# Editing an antibody Fv against a Lactobacillus mucin binding domain

A tyrosine in a short loop between two helical stretches marked this site on a mucin binding domain-containing protein from Lactobacillus helveticus. All structures and changes in binding described here were predicted, not measured.

Target sequence: MAETSENPETETQEAVINFIDLDQNGKQLTSSGVLRGMPGESINDLYSSEIPLKVIKKAGYKVVFNNFDIPGVTQRFSNNKVMIQIFTIGLSKKDSTEGNN

Starting Fv: VH: EVQLVESGGDLVKPGGSLKLSCAASGFTISSYAMSWVRQTPDKRLEWVATISRSDGFTYYPDTVKGRFTISRDNAKNTLYLQMSSLKSEDTAMYYCTRQRPRGSEDGEENSYWGQGTSVTVSS VL: NIMMTQSPSSLAVSAGEKVTMNCKSSQSLGYDLIFGYYLAWYQQKPGQSPKLLIYWASTRASGVPDRFTGSGSGTDFTLTISSVQTEDLAVYYCHQLLDFYILTFGGGTKLEIK

Structure prediction before any mutation:
Amino acid sequence: MAETSENPETETQEAVINFIDLDQNGKQLTSSGVLRGMPGESINDLYSSEIPLKVIKKAGYKVVFNNFDIPGVTQRFSNNKVMIQIFTIGLSKKDSTEGNN
Amino acid sequence: EVQLVESGGDLVKPGGSLKLSCAASGFTISSYAMSWVRQTPDKRLEWVATISRSDGFTYYPDTVKGRFTISRDNAKNTLYLQMSSLKSEDTAMYYCTRQRPRGSEDGEENSYWGQGTSVTVSS
Amino acid sequence: NIMMTQSPSSLAVSAGEKVTMNCKSSQSLGYDLIFGYYLAWYQQKPGQSPKLLIYWASTRASGVPDRFTGSGSGTDFTLTISSVQTEDLAVYYCHQLLDFYILTFGGGTKLEIK
Repeated sequence: MAETSENPETETQEAVINFIDLDQNGKQLTSSGVLRGMPGESINDLYSSEIPLKVIKKAGYKVVFNNFDIPGVTQRFSNNKVMIQIFTIGLSKKDSTEGNN
Repeated sequence: EVQLVESGGDLVKPGGSLKLSCAASGFTISSYAMSWVRQTPDKRLEWVATISRSDGFTYYPDTVKGRFTISRDNAKNTLYLQMSSLKSEDTAMYYCTRQRPRGSEDGEENSYWGQGTSVTVSS
Repeated sequence: NIMMTQSPSSLAVSAGEKVTMNCKSSQSLGYDLIFGYYLAWYQQKPGQSPKLLIYWASTRASGVPDRFTGSGSGTDFTLTISSVQTEDLAVYYCHQLLDFYILTFGGGTKLEIK
């Protein structure tokens, strides 16, 4: 009898990382596209925000918040079959004198 | 430089078993998700297994699930494919490939394939 | 799984002619303003392993001649060779980059040069 996969009892889950423009009411700048993995798998193994953020910052954006890249935290696929997981990175070009310092 | 070298392909009879190896050099195998892809005699490319970078989750299509097992030995920097209950439909050239996360550096990282190892399943 | 369909299965042209081949996915391969669509093209010459030709639908891999152009959107993608050379004899495969762990490929388009 051949061995089965490590996690045969659960179906894959879906996640997406969205990059949004806070100056335009959350208009999507880009995204990771749909990422699929088994519950408990590392989402960070599938997607890095490094190059998308480098390009977006070169275009003059600053990161206002980042719900995906949290120091010391590994983002993992959940067991929630009904809901796609959404991680949002909020960006702004505003050179507002407040908040940027 | 990155290299992947497959070995262990052979002529086997239906119902037999075979273990393929993929020796990696130029990178640490545990730092990447790794896959096996086979090319059948009609030149179609068919995915047969993936092992994730962290935690070692494995993925298989229904055509091989329960018969094939992907694994790796990090000390030897080597990926394996254990095949059992072999069928004539498993006759193919078997390649290993390296995968890297979306959004990381150069997309060309998905271009590393080995030379292949030939498996023939015949009476 | 994301199904990939290629057409034609084969074609033959004279050197110097333009060639177009098509790839269709069963679902949208997304769009990324930075990277483009999650689609790659591979070239496999006789006796060789597949070689990356185009990624993100339209970005040429290093060393790929300008005569190779990838295009398309959503579910419909095209590889064009503007002036076919004799060394372009190969099978061409499309491959979706959207699902990282479950790899799927088109059935291939065989290009012959008269």

Numbering runs sequentially along each chain, rather than by an antibody scheme. Each mutant was compared with the parent sequence, meaning the best design up to that point.

## 1. Heavy-chain R53K + light-chain Y38F + light-chain F100I

Heavy-chain R53 (CDR-H2) formed a salt bridge with target D45. Light-chain Y38 (CDR-L1) hydrogen-bonded to the target S32 backbone, and light-chain F100 (CDR-L3) lay against target L46. Together, the edits brought a predicted gain in affinity, and the mutant became the parent sequence. K53 touched D45 without the salt bridge, F38 had no stable contact, and I100 still met L46. These contacts did not explain the gain, and no single edit could be credited.

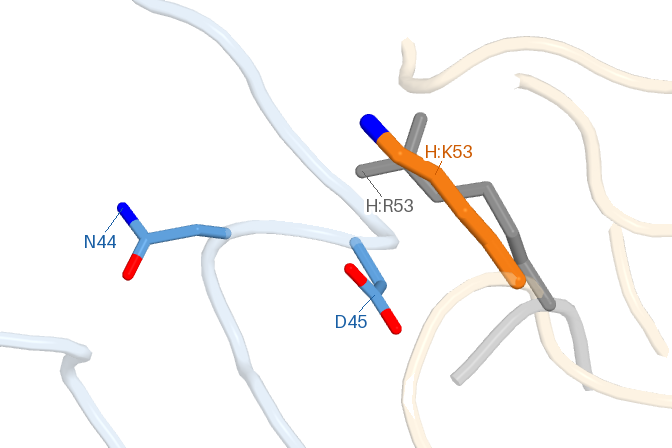
Heavy-chain R53K near target N44 and D45, with the old side chain gray, the new one orange and target residues blue. Only one of the repeated predictions is pictured each time, with dashes for its possible hydrogen bonds; the text counts only contacts that most of the models share.

## 2. Heavy-chain Y59E

Y59 (CDR-H2) rested against target E41 and hydrogen-bonded to it. The edit likely made the Fv a much looser binder and was dropped. No reliable binding pose emerged. Glutamate probably faced repulsion from E41, besides lacking the ring and its hydroxyl.

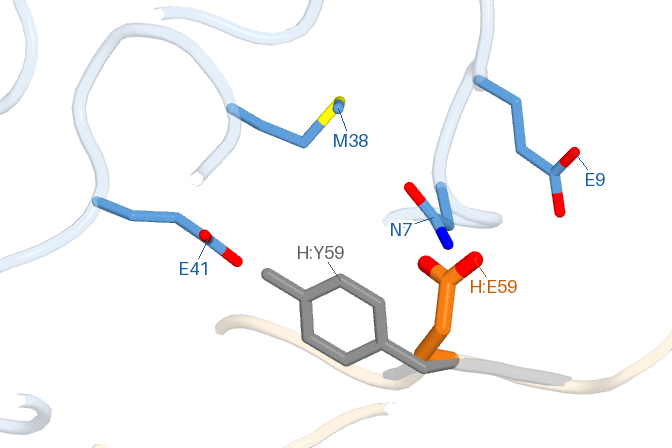
Heavy-chain Y59E, overlaid on the parent pose, near target M38 and E41.

## 3. Heavy-chain R102N

R102 (CDR-H3) hydrogen-bonded to the target S32 backbone, while its main chain paired with those of target L46 and S48. The predicted effect on binding was a large reduction, so arginine stayed. N102 kept the main-chain pairing and touched target Y47, and heavy-chain K53 gained a salt bridge to target D45. The S32 bond vanished, however, suggesting that arginine's reach mattered.

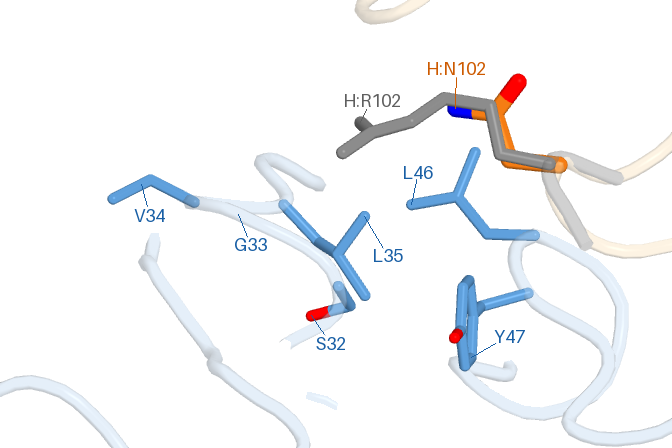
Heavy-chain R102N near target S32, L46 and Y47.

## 4. Heavy-chain D55S

D55 (CDR-H2) formed a salt bridge with target R76. Predicted affinity fell, and the edit was discarded. S55 made no lasting contact, and neighbouring heavy-chain S54 lost its backbone hydrogen bond to target D45. The charge pair may have helped position this loop.

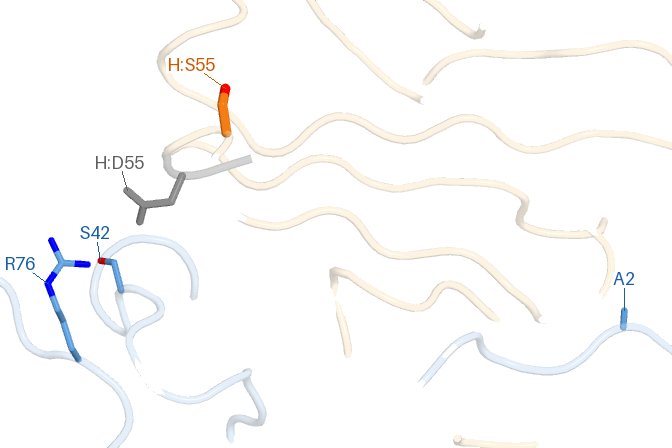
Heavy-chain D55S near target S42 and R76.

## 5. Heavy-chain F57I

F57 (CDR-H2) leaned on target E41. Isoleucine likely made binding looser and was not kept. I57 touched target M38 and E41, while heavy-chain K53 and E105 gained polar contacts with target D45 and E50, respectively. However, the heavy-chain S54 backbone bond and D55 salt bridge disappeared. A branched side chain may have seated the loop less well than a flat ring.

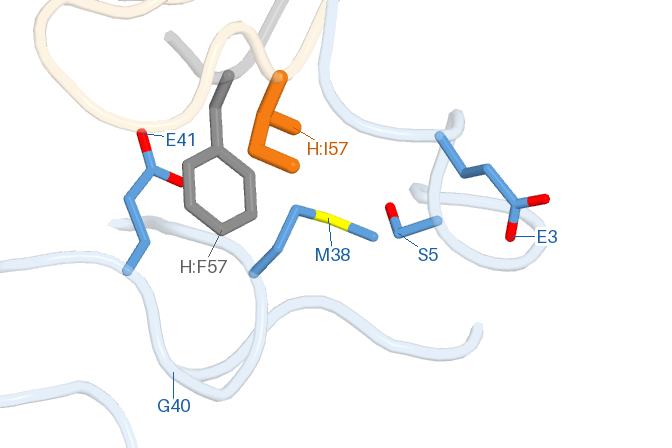
Heavy-chain F57I near target M38, G40 and E41.

## 6. Heavy-chain F57A

This edit cut the ring that lay against target E41 back to a methyl group. The computed effect on binding was a large reduction, and F57 remained. The Fv could not be placed with confidence, probably because alanine offered too little packing surface.

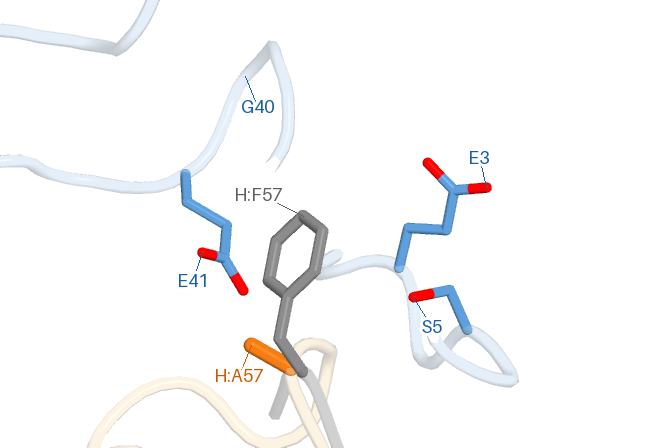
Heavy-chain F57A, overlaid on the parent pose, near target G40 and E41.

## 7. Heavy-chain F57S

Here a small polar side chain replaced the ring beside target E41. Predicted affinity dropped sharply, and the mutant was set aside. Again no dependable pose was found. A hydroxyl apparently could not substitute for broad nonpolar contact.

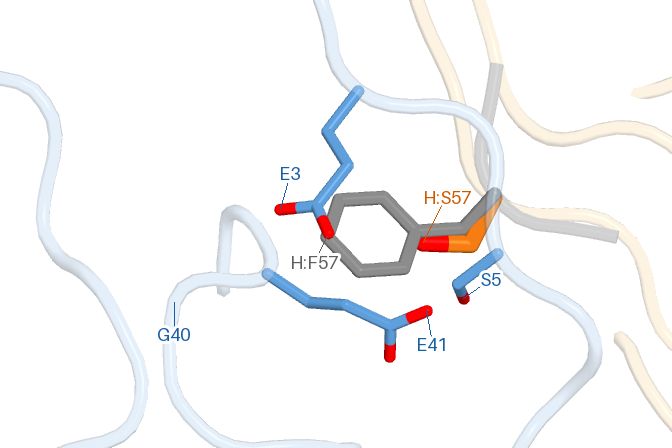
Heavy-chain F57S, overlaid on the parent pose, near target G40 and E41.

## 8. Heavy-chain R102T

Threonine replaced the arginine that bonded to the backbones of target S32, L46 and S48. The edit likely made the Fv a far looser binder and was rejected. Its pose was unresolved. Threonine, like asparagine, was presumably too short to reach S32.

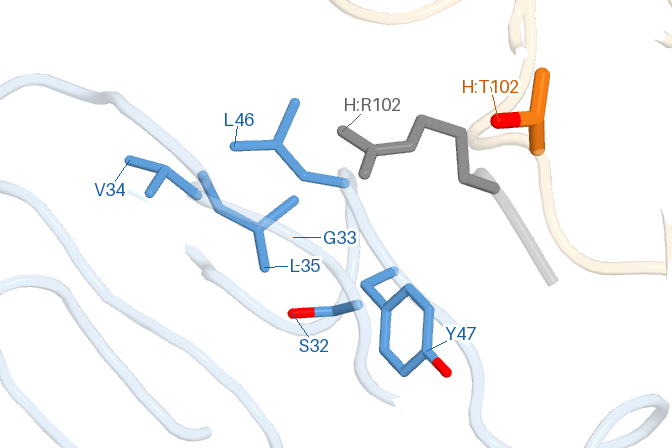
Heavy-chain R102T, overlaid on the parent pose, near target S32, L46 and Y47.

## 9. Heavy-chain D55G

This edit removed the side chain paired with target R76. The modelled effect on binding was a reduction, so aspartate stayed. G55 had no consistent contact, and heavy-chain S54 lost both hydrogen bonds to target D45, although heavy-chain K53 gained a salt bridge there. As with serine, losing the charge seemed to unsettle the loop.

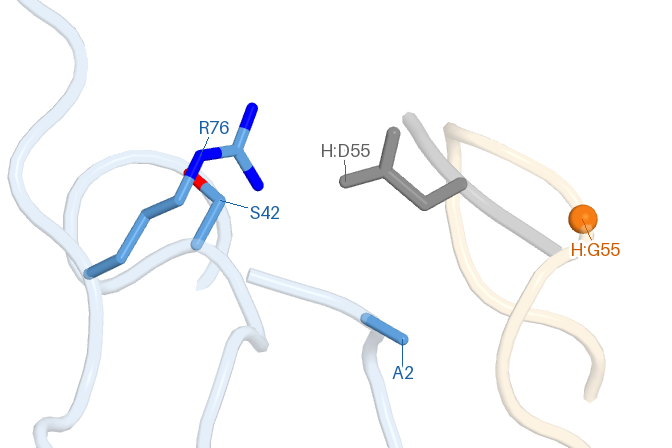
Heavy-chain D55G near target S42 and R76.

## 10. Heavy-chain D55S + heavy-chain D106E + light-chain Y101E

Heavy-chain D55 paired with target R76, heavy-chain D106 (CDR-H3) grazed target I51, and light-chain Y101 (CDR-L3) sat against target L46. The combination lost predicted affinity and was not carried forward. Neither S55 nor E106 held a contact, and E101 lay near the like-charged target E41. Repulsion was plausible, but D55S alone had already lowered predicted binding, leaving the other edits' roles unclear.

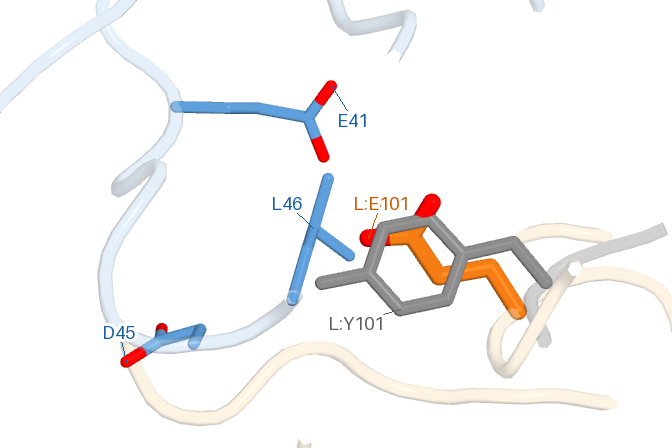
Light-chain Y101E near target E41, D45 and L46.

## 11. Heavy-chain F57K

Lysine replaced the ring resting on target E41. It likely made the Fv a much looser binder, and the parent sequence stood. No convincing pose formed, despite the chance of pairing opposite charges. Ring shape and nonpolar surface seemed more important here than charge.

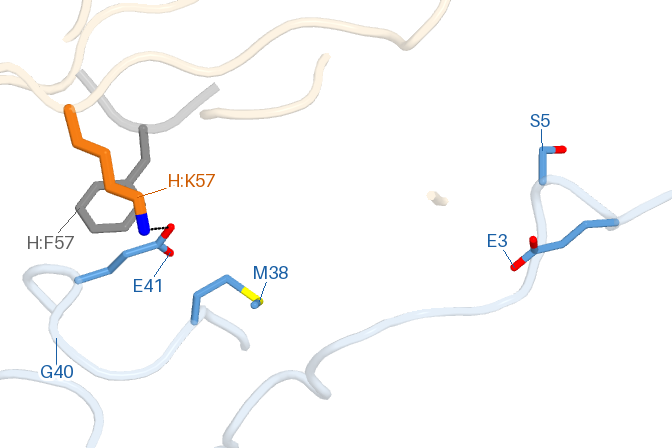
Heavy-chain F57K near target M38, G40 and E41.

## 12. Heavy-chain G56S

G56 (CDR-H2) only brushed target T4. The predicted effect on binding was about neutral, and glycine was retained. S56 found no regular partner, suggesting that this position contributed little directly.

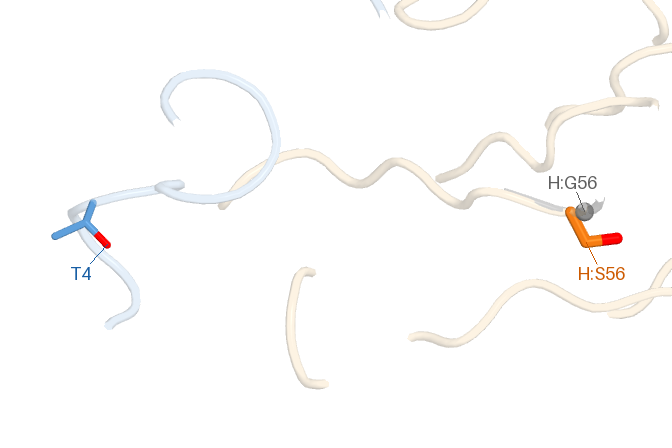
Heavy-chain G56S near target T4.

## 13. Light-chain L98Y

L98 (CDR-L3) had no persistent contact with the target. Predicted affinity rose, and the edit entered the parent sequence. Y98 hydrogen-bonded to the target V34 backbone. The longer side chain probably bridged a gap that leucine had left open.

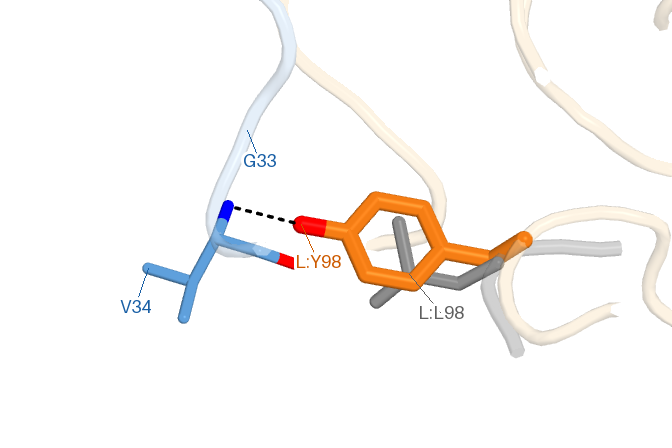
Light-chain L98Y near target G33 and V34.

## 14. Heavy-chain P101I

P101 (CDR-H3) nestled against target D45, L46 and Y47. Isoleucine likely made the Fv a tighter binder and was carried forward. I101 kept those contacts and reached target S48, while light-chain D99 gained a salt bridge with target R36. Fuller packing and the new charge pair may have outweighed the loss of hydrogen bonds from heavy-chain R102 and light-chain Y98 to the target V34 backbone.

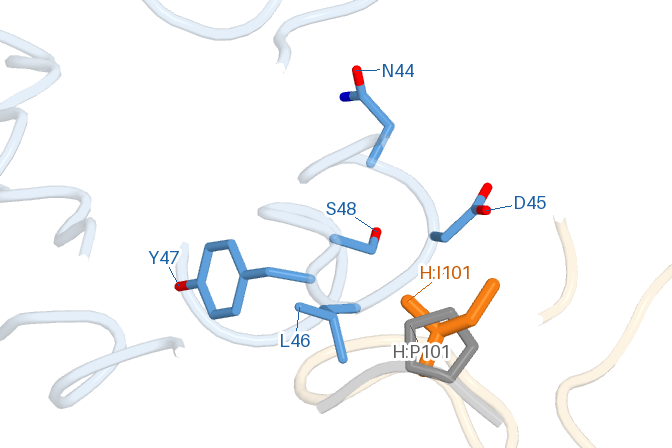
Heavy-chain P101I near target D45, L46, Y47 and S48.

## 15. Light-chain D32T

D32 (CDR-L1) hydrogen-bonded to target T30. The predicted effect on binding was an improvement, and this mutant became the parent sequence. T32 only skimmed target T30, S31 and G33. Heavy-chain R102 regained its bond to target V34, heavy-chain F57 met target G40, and light-chain I34 met target P52, although light-chain Y101 lost a hydrogen bond to target E41. Removing a charge beside this neutral patch may have let the Fv settle better.

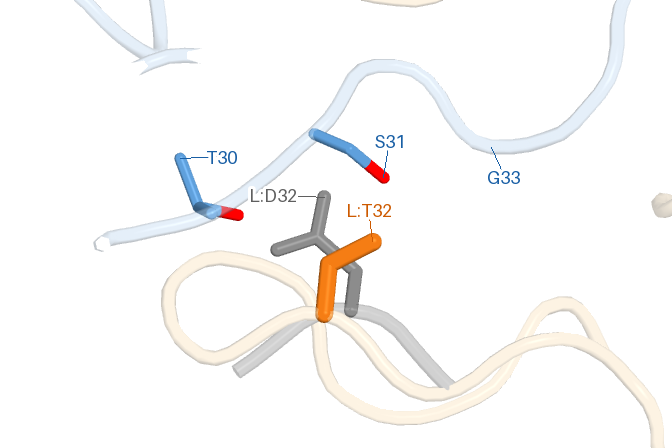
Light-chain D32T near target T30, S31 and G33.

## 16. Heavy-chain R102L

R102 now bonded to the backbones of target S32, V34, L46 and S48 and lay along target L35 and Y47. Much predicted affinity was lost, and leucine was not adopted. L102 retained only the L35 contact, and the pose shifted. Heavy-chain Y59 and light-chain F35 found new contacts, but heavy-chain K53 and S54 lost theirs with target D45. Nonpolar bulk apparently could not replace arginine's long reach and hydrogen-bonding tip.

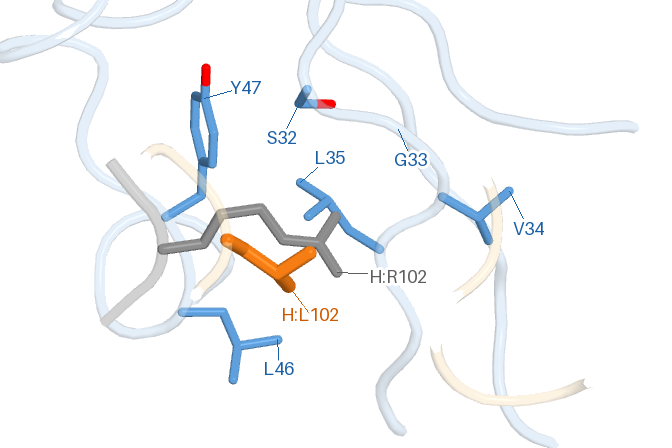
Heavy-chain R102L near target S32, V34, L35 and Y47.

## 17. Heavy-chain G103Y

G103 (CDR-H3) made a main-chain hydrogen bond with target I51. Tyrosine likely made binding far looser and was discarded. Y103 pressed against target Y47 and P52, and light-chain Y101 regained its bond to target E41, but the I51 bond was gone. A side chain probably obstructed the close backbone approach.

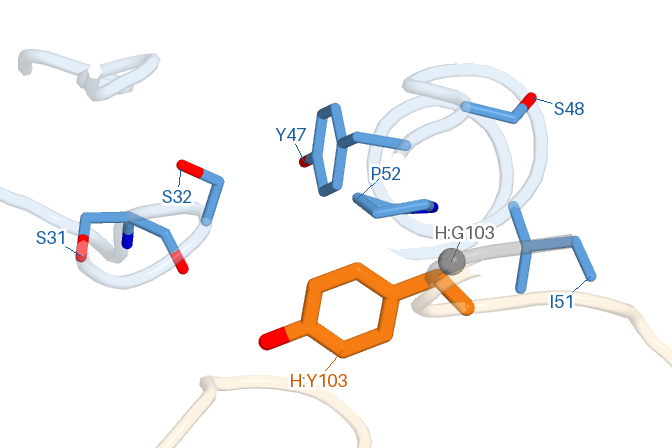
Heavy-chain G103Y near target Y47, I51 and P52.

## 18. Heavy-chain G103S

Serine added only a small side chain to the glycine bonded to target I51. The computed effect on binding was a large reduction, so glycine remained. S103 reproduced tyrosine's contact changes, including loss of the I51 bond, and heavy-chain E105 no longer packed against target E50. The position seemed to need glycine's minimal size or backbone freedom.

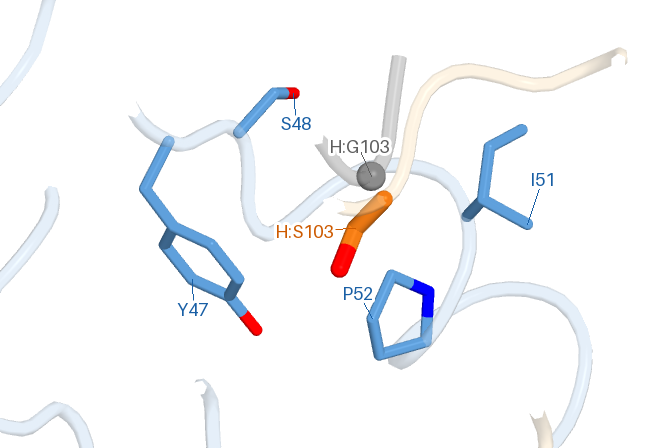
Heavy-chain G103S near target Y47, I51 and P52.

## The final design

Mutant 15 was the best overall, with much better predicted binding than the starting Fv and a confidently modelled interface. It carried heavy-chain R53K + P101I and light-chain D32T + Y38F + L98Y + F100I.

Final Fv: VH: EVQLVESGGDLVKPGGSLKLSCAASGFTISSYAMSWVRQTPDKRLEWVATISKSDGFTYYPDTVKGRFTISRDNAKNTLYLQMSSLKSEDTAMYYCTRQRIRGSEDGEENSYWGQGTSVTVSS VL: NIMMTQSPSSLAVSAGEKVTMNCKSSQSLGYTLIFGYFLAWYQQKPGQSPKLLIYWASTRASGVPDRFTGSGSGTDFTLTISSVQTEDLAVYYCHQLYDIYILTFGGGTKLEIK

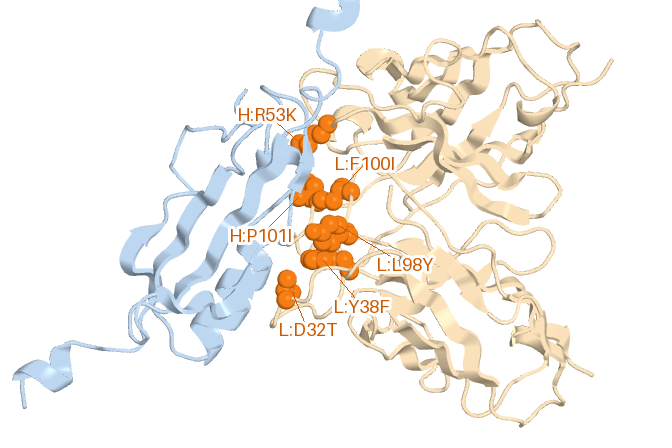
The final complex, with the target pale blue, the Fv pale orange and side chains differing from the start shown as orange spheres.

## What the predictions favored

Around target Y47, the predictions favored a CDR-H3 that bonded to exposed backbone. Heavy-chain R102 reached toward target S32 and V34, G103 allowed pairing with target I51, and nonpolar I101 covered target D45 to Y47. In CDR-H2, they favored aromatic heavy-chain F57 and Y59 against target M38 and E41, with acidic D55 facing target R76 and S54 bonded to target D45.

The light chain offered room for change, with tyrosine preferred at 98 beside target V34 and neutral threonine at 32 beside target T30. The predictions argued against shortening heavy-chain R102, adding a side chain at G103, removing the F57 ring or D55 charge, and placing an acid beside target E41.